Student: Which surface does the binder cover on this DUF5662 family protein from Haploplasma modicum?

Target: MSNVSRHLKTVFKHRREVRKACFKMGLYYQGLTHDLSKFSIKELKVGFKYSNGKQSPIENEKQELGYSYAWQHHQNKNPHHWEYWIDYKTVSPYESIAYGVKIPFKYVLEMVADFIGAGKTYNKKTWNKKMPLEYYLKTYPRRIYHKDTDKLLRYLFTLIARDSVSYTDSLKEIRKNKKKLKKLYENSSNFNI

Starting minibinder: MSEEELEKLWFKENLKEFEKYMFKELDEGVKKVKGGDDDGIEDVLEIISIMIEWMYVLKNMKQ

Modelled complex:
């Protein structure tokens, strides 16, 4: 299998798994359009060059070069990535600090679907419903989230991880309560759930 | 040939393979729809959305 075919097969599988999760949560347009930037010239070049079927081509490029312009392009085009919502504030004449802006609710849901789809794509045979929560907790200390976005993500991943409720029923529960949860999250100055 | 020219040729060849892949997936999606498998509708829509973004690039690569 060529690197082109391997990369495209992986991209389509990922998009399909994200789309399935999105549809279960009632996100139809976002599910259909998830990750279309992967078909831009900049991102396709890296996908074709670095695909090896074991991890993302972006990660392979970063390991070789120490950076990835394709990743920078991807995060800047896709609001379902935490990096899209990083802002800076001046704390002295010589220093700015980075902070996370509160992520709009629909993109938090797409981010949850993205965690699921990425996990299923790269851990196909061993994937289970607790893995999105585990991966979030593993990666959280090196990422920057607004406190309310962190609380919402933990809530959603914990719902999905429950032993007593199937994966599919947890996504249906999120869909059923979507409007209520959106109002609580977006209208509060200090989200608690 | 310069490094830059070699990279352009490499990517141009990869885009030809990409185009073939996309048309194959479109044909398979259409076959699903004709056979009554509604999942083919989603497959066709996905391919069409990608092709809209690439319409000019794919056309110009044949020249």
């Amino acid at each position: 299998m060529s690197n082109v075919s391997r990369h495209l097969k992986t991209v389509f599988k990922h998009r399909r798994e994200v789309r399935k999760a999105c549809f279960k949560m009632g996100l139809y347009y976002q599910g259909l359009t998830h990750d279309l930037s992967k078909f831009s010239i900049k991102e396709l070049k890296v996908g074709f060059k670095y695909s090896n079927g074991k991890q993302s081509p972006i990660e392979n490029e970063k390991q070789e070069l120490g950076y990835s312009y394709a990743w920078q392009h991807h995060q800047n085009k896709n609001p379902h990535h935490w990096e899209y919502w990083i802002d800076y504030k001046t704390v002295s004449p010589y220093e700015s600090i980075a902070y996370g802006v509160k992520i709009p609710f629909k993109y938090v849901l797409e981010m949850v679907a993205d965690f699921i789809g990425a996990g299923k794509t790269y851990n196909k045979k061993t994937w289970n419903k607790k893995m999105p929560l585990e991966y979030y907790l593993k990666t959280y200390p090196r990422r920057i989230y607004h406190k309310d976005t962190d609380k919402l993500l933990r809530y959603l991943f914990t719902l999905i991880a429950r032993d007593s409720v199937s994966y599919t029923d947890s996504l249906k529960e999120i869909r059923k309560n979507k409007k209520k949860l959106k109002k609580l999250y977006e209208n509060s100055s200090n989200f608690n759930i | 040939m310069s490094e830059e020219e070699l990279e352009k040729l490499w990517f141009k060849e990869n885009l030809k393979e990409f185009e073939k892949y996309m048309f194959k997936e479109l044909d398979e999606g259409v076959k699903k729809v004709k056979g009554g498998d509604d999942d083919g509708i989603e497959d066709v829509l996905e391919i069409i959305s990608i092709m809209i973004e690439w319409m000019y690039v794919l056309k110009n690569m044949k020249q």

Tutor: Its two helices lie across a mostly helical patch, where the target's L8, F12, F39, I41, L44 and F48 are bordered by basic residues such as R15, R16, R19 and K49. All structures and binding outcomes here are predictions, with no measured affinities behind them. Each trial edits the template, the best design so far.

Student: In the binder's second helix, I50 rests on the target's F12 and F39. What does I50F do?

Tutor: It is predicted to weaken binding sharply, leaving no reliable pose. A ring may be too bulky between those aromatics.

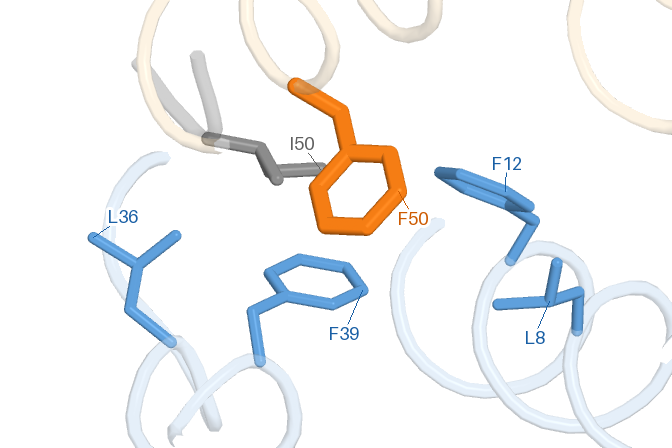
I50F near the target's L8, F12, L36 and F39, with the old side chain gray, the new one orange and target residues blue. The close-ups each come from a single predicted structure, whose polar contacts are dashed; a bond that most other predictions lack is treated as absent in the text.

Student: What about E42N+I50L? The binder's E42 forms a salt bridge with the target's R19 and touches F23.

Tutor: The pair is predicted to diminish binding greatly, with no dependable placement. Asparagine lacks the charge and leucine branches differently from isoleucine; either could matter.

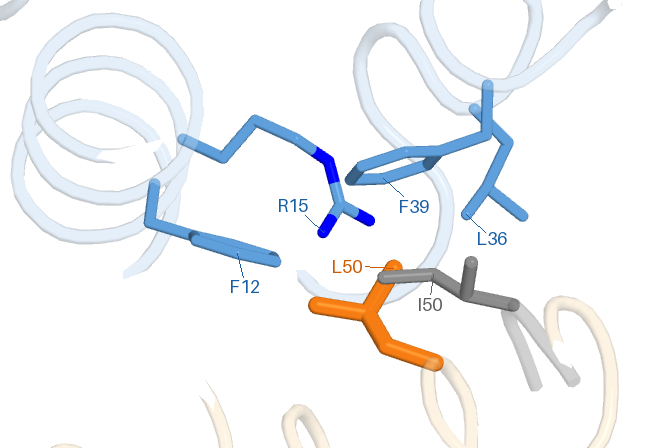
I50L near the target's F12, R15, L36 and F39.

Student: Further along, W54 hydrogen-bonds to the target's F39 backbone and lies against F39, S40, I41 and L44. And W54L?

Tutor: That is predicted to weaken binding. Leucine only grazes L44, although the binder's V57 now meets I41. The indole's breadth and hydrogen bond are probably both missed.

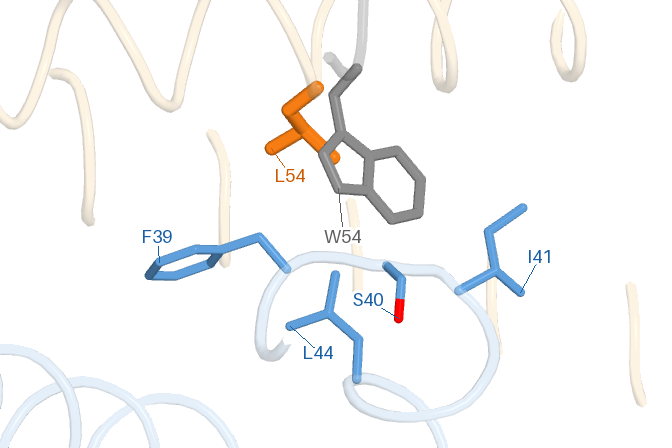
W54L beside the target's F39, S40, I41 and L44.

Student: In the first helix, E17 hydrogen-bonds to the target's S2 and S5 and touches V4. In the second, E46 contacts F12 and pairs with R15 and R19. How does E17K+E46Y fare?

Tutor: It is predicted to diminish binding severely, and no convincing pose emerges. Removing acids and adding lysine plausibly suits this basic surface poorly, though the edits cannot be separated.

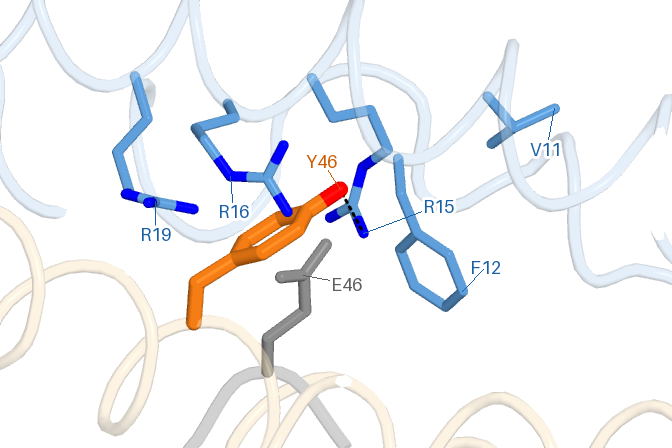
E46Y among the target's V11, F12, R15, R16 and R19.

Student: And E17Q alone, at that same serine contact?

Tutor: It is predicted to weaken binding. Glutamine keeps S2 and V4 but loses the S5 hydrogen bond. Since its size is similar, the missing negative charge may be responsible.

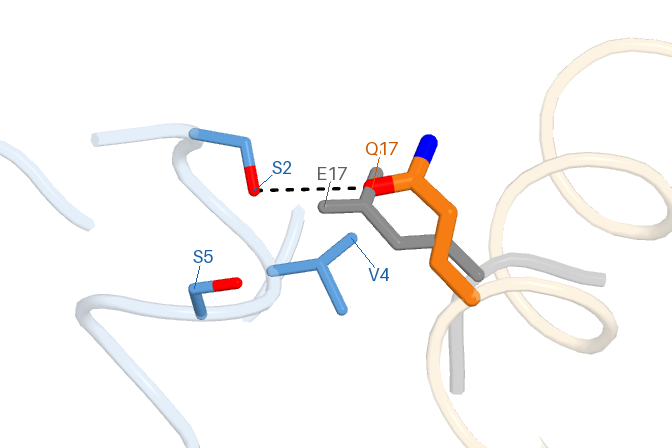
E17Q beside the target's S2, V4 and S5.

Student: The binder's F11 touches the target's I41, K45 and F48, while F18 sits among L8, F39, L44 and F48. What about F11Y+F18M?

Tutor: Together they are predicted to weaken binding greatly, without a trustworthy pose. The added hydroxyl, the lost central ring or both might disturb hydrophobic packing.

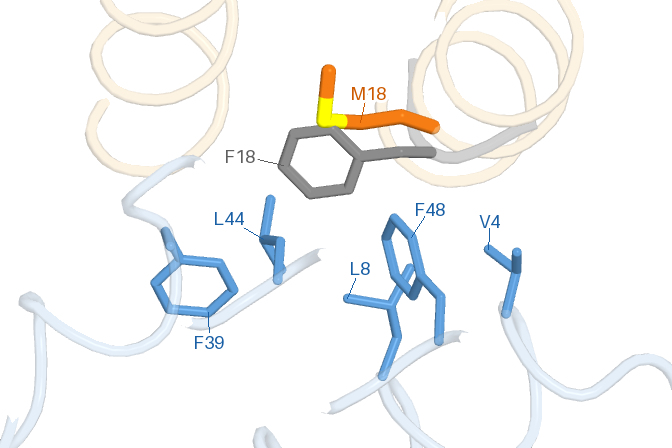
F18M laid onto the earlier design's pose, with the target's V4, L8, F39, L44 and F48.

Student: The binder's E53 just brushes the target's L36, and V57, in the loop beyond, brushes I41. What comes of E53M+V57F?

Tutor: This is predicted to strengthen binding, and both edits enter the template. M53 settles against F39 and F57 against I41. Larger nonpolar surfaces probably cover this patch better, though neither edit earns separate credit.

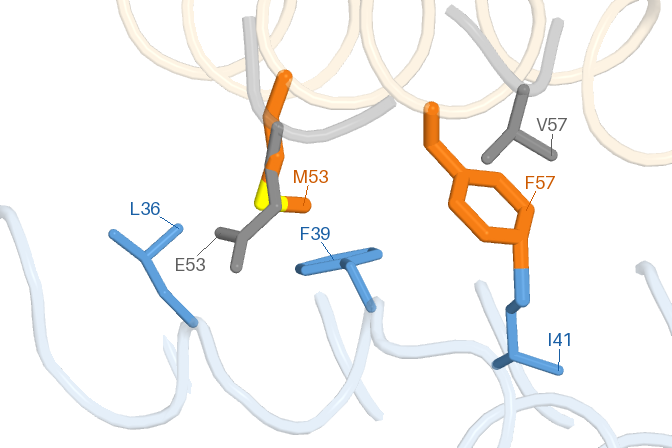
E53M+V57F with the target's L36, F39 and I41.

Student: How about Y21L+I47L? The binder's Y21 lies on the target's S5, L8 and F12, and I47 also meets F12.

Tutor: They are predicted to diminish binding heavily, leaving the pose unresolved. Both alter the packing around F12, which may be sensitive to shape.

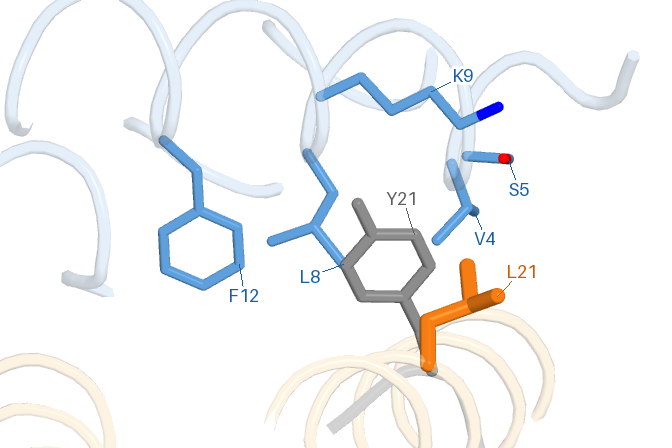
Y21L near the target's V4, S5, L8, K9 and F12.

Student: The binder's N14 touches the target's V4 and F48; E17 now touches V4 and hydrogen-bonds to S2. What does N14S+E17D do?

Tutor: It is predicted to leave binding about the same, so the template stays. S14 keeps only F48 and D17 only V4. The lost contacts may matter little, or the effects may cancel.

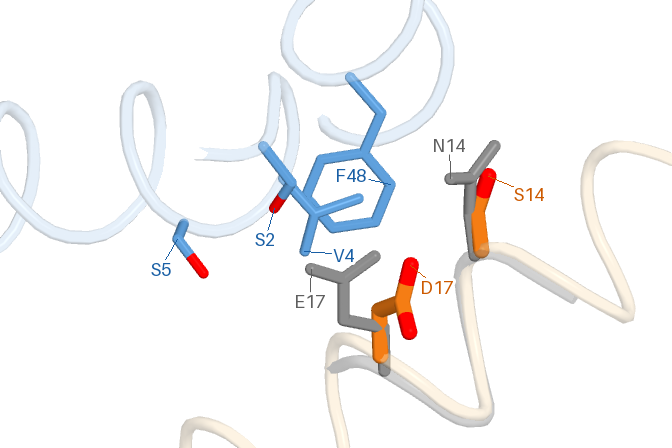
N14S+E17D with the target's S2, V4, S5 and F48.

Student: And F11Y+F18V, changing the binder's rings that flank the target's F48?

Tutor: That is predicted to weaken binding drastically, with no credible pose. Valine probably underfills the central site, but F11Y, shared with the earlier pair, could also contribute.

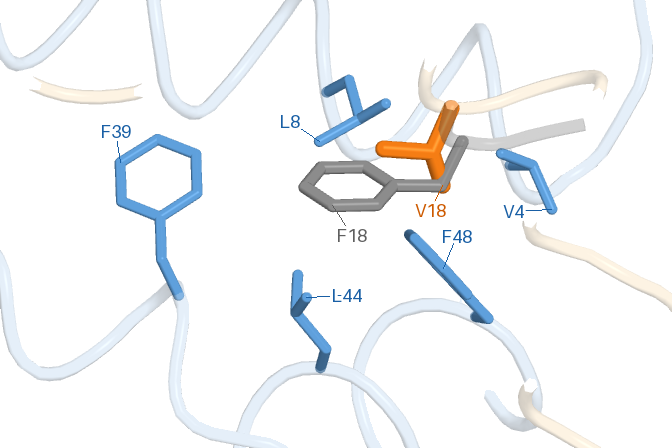
F18V with the target's V4, L8, F39, L44 and F48.

Student: The binder's W10 leans on the target's F48 and K49, beside F11 on I41, K45 and F48. What about W10K+F11I?

Tutor: The pair is predicted to boost binding and joins the template. K10 has no lasting target contact, and I11 touches only K45. These reduced contacts do not explain the gain, but both rings appear dispensable.

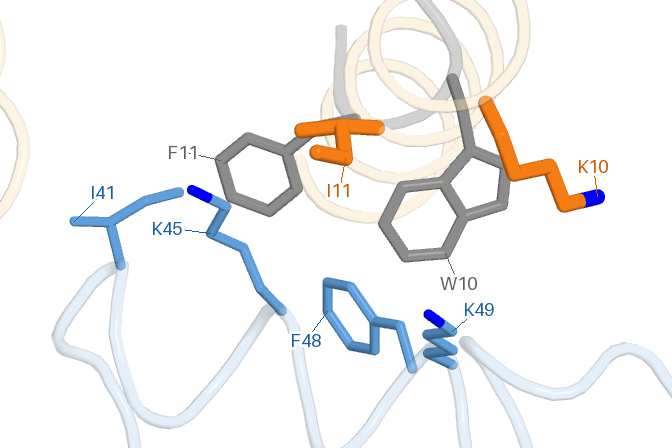
W10K+F11I near the target's I41, K45, F48 and K49.

Student: What of E46D, where glutamate rests on the target's F12 and pairs with R15 and R19?

Tutor: It is predicted to diminish binding. Aspartate keeps the salt bridges but loses the packing on F12 and R15, while the binder's S49 picks up L36. Glutamate's length seems to matter alongside its charge.

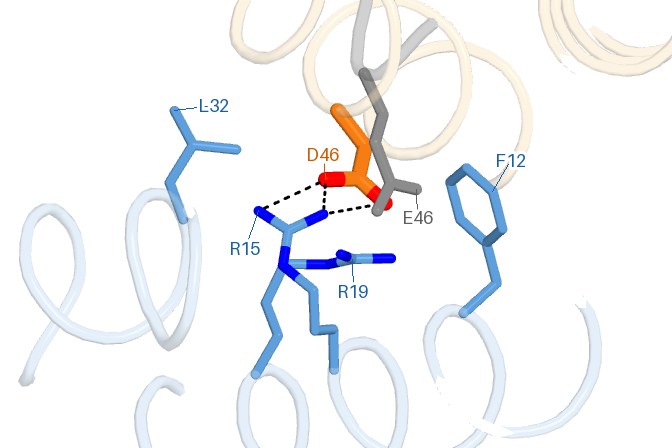
E46D near the target's F12, R15, R19 and L32.

Student: And F18V alone, replacing the ring among the target's L8, F39, L44 and F48?

Tutor: On this template it is predicted to weaken binding. Valine reaches L8 and F48 but not F39 or L44. Other contacts shift: the binder's M22 moves from F12 to F39, E46 leaves F12, and F57 leaves I41, while L15 gains F48 and E25 gains F12. The ring probably helps seat the whole interface.

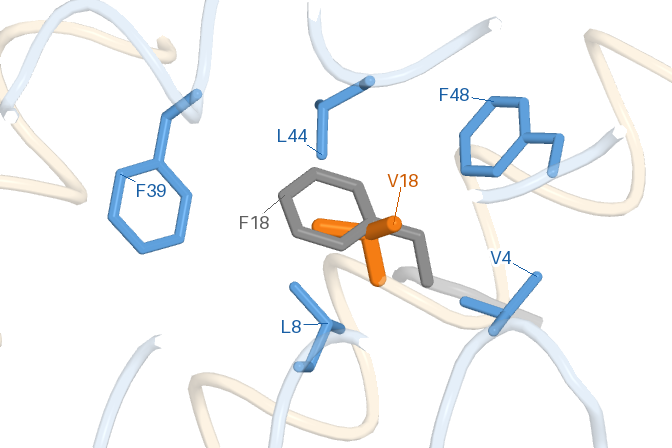
F18V amid the target's V4, L8, F39, L44 and F48.

Student: Early in the first helix, E7 forms a salt bridge with the target's K49. How does E7Y fare?

Tutor: It is predicted to diminish binding. Tyrosine finds no stable partner, so the lost charge pair is the likely cost.

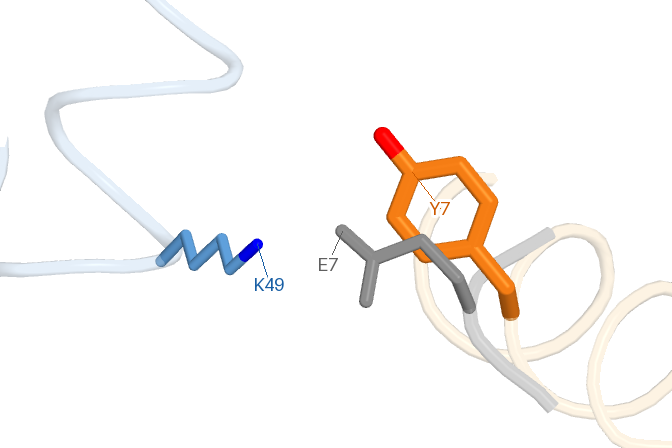
E7Y beside the target's K49.

Student: The binder's L15 touches the target's I41. What about L15F?

Tutor: This is predicted to strengthen binding and is carried forward. Phenylalanine keeps I41 and adds L44, K45 and F48, apparently filling hydrophobic space that leucine leaves open.

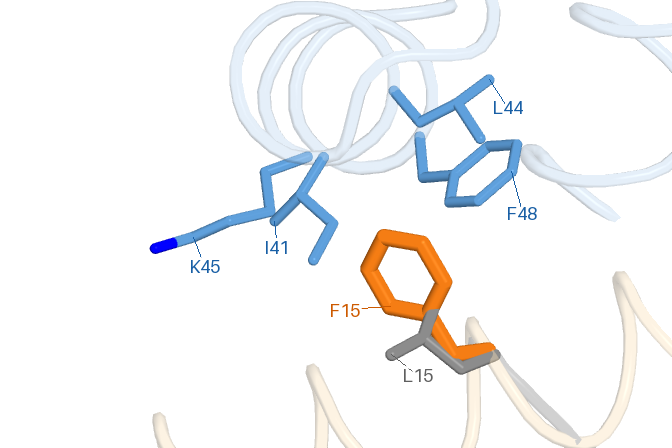
L15F with the target's I41, L44, K45 and F48.

Student: And E17D alone, where glutamate hydrogen-bonds to the target's S2 and touches V4?

Tutor: Here it is predicted to boost binding, and it is kept. D17 retains only V4. Elsewhere, the binder's L58 gains L36 and F39, and K59 gains I41, while packing is lost between E46 and R15, M53 and F39, and W54 and I41. A shorter acid may let the binder resettle, though the local contacts do not explain the gain.

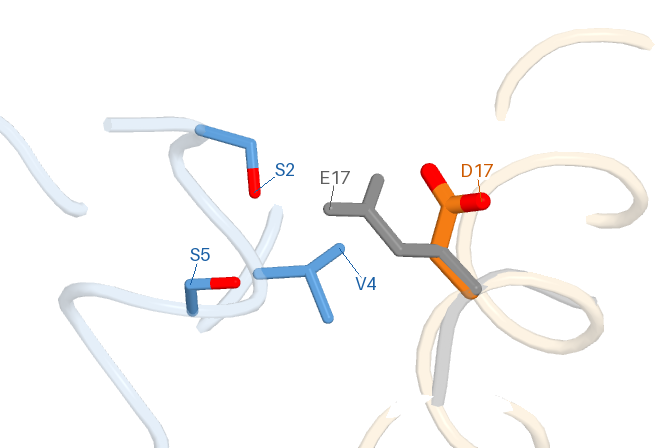
E17D beside the target's S2, V4 and S5.

Student: Which design comes out best overall?

Tutor: The one carrying W10K+F11I+L15F+E17D+E53M+V57F, which is predicted to strengthen binding greatly over the start, with a confidently modelled interface.

Final design: MSEEELEKLKIKENFKDFEKYMFKELDEGVKKVKGGDDDGIEDVLEIISIMIMWMYFLKNMKQ

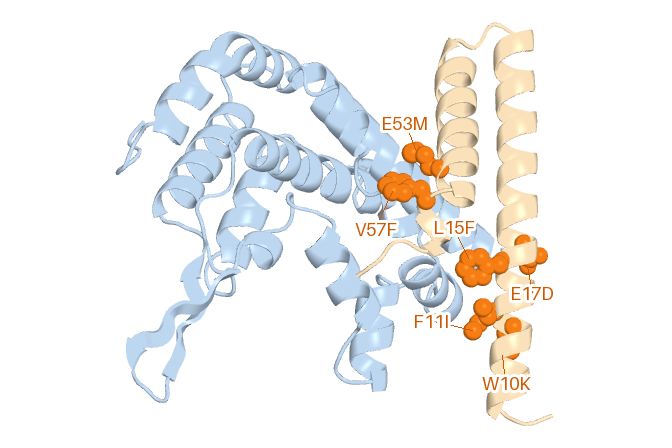
The whole final complex, with the target pale blue, the binder pale orange and side chains that differ from the start as orange spheres.

Student: So what does this target want from a binder?

Tutor: The predictions favor a closely fitted hydrophobic center. That means phenylalanine at binder positions 15 and 18, against the target's L44 and F48, isoleucine at 50 between F12 and F39, and tryptophan at 54 to hydrogen-bond with the F39 backbone. They also support keeping Y21 and I47 around F12 and adopting M53 with F57, though that evidence comes from paired edits, and F57 has no clear contact in the final model.

Around the center they favor acids: the binder's E7 facing K49, E42 facing R19, D43 facing R16, a full-length glutamate at 46 for R15 and R19, and aspartate at 17 near V4. They argue against shrinking positions 18, 46 or 54, putting a ring at 50, or removing the charge at 7 or 17. Bulk helps only where it fits, since the models favor a ring at 15 yet prefer K10 with I11 to the original aromatic pair.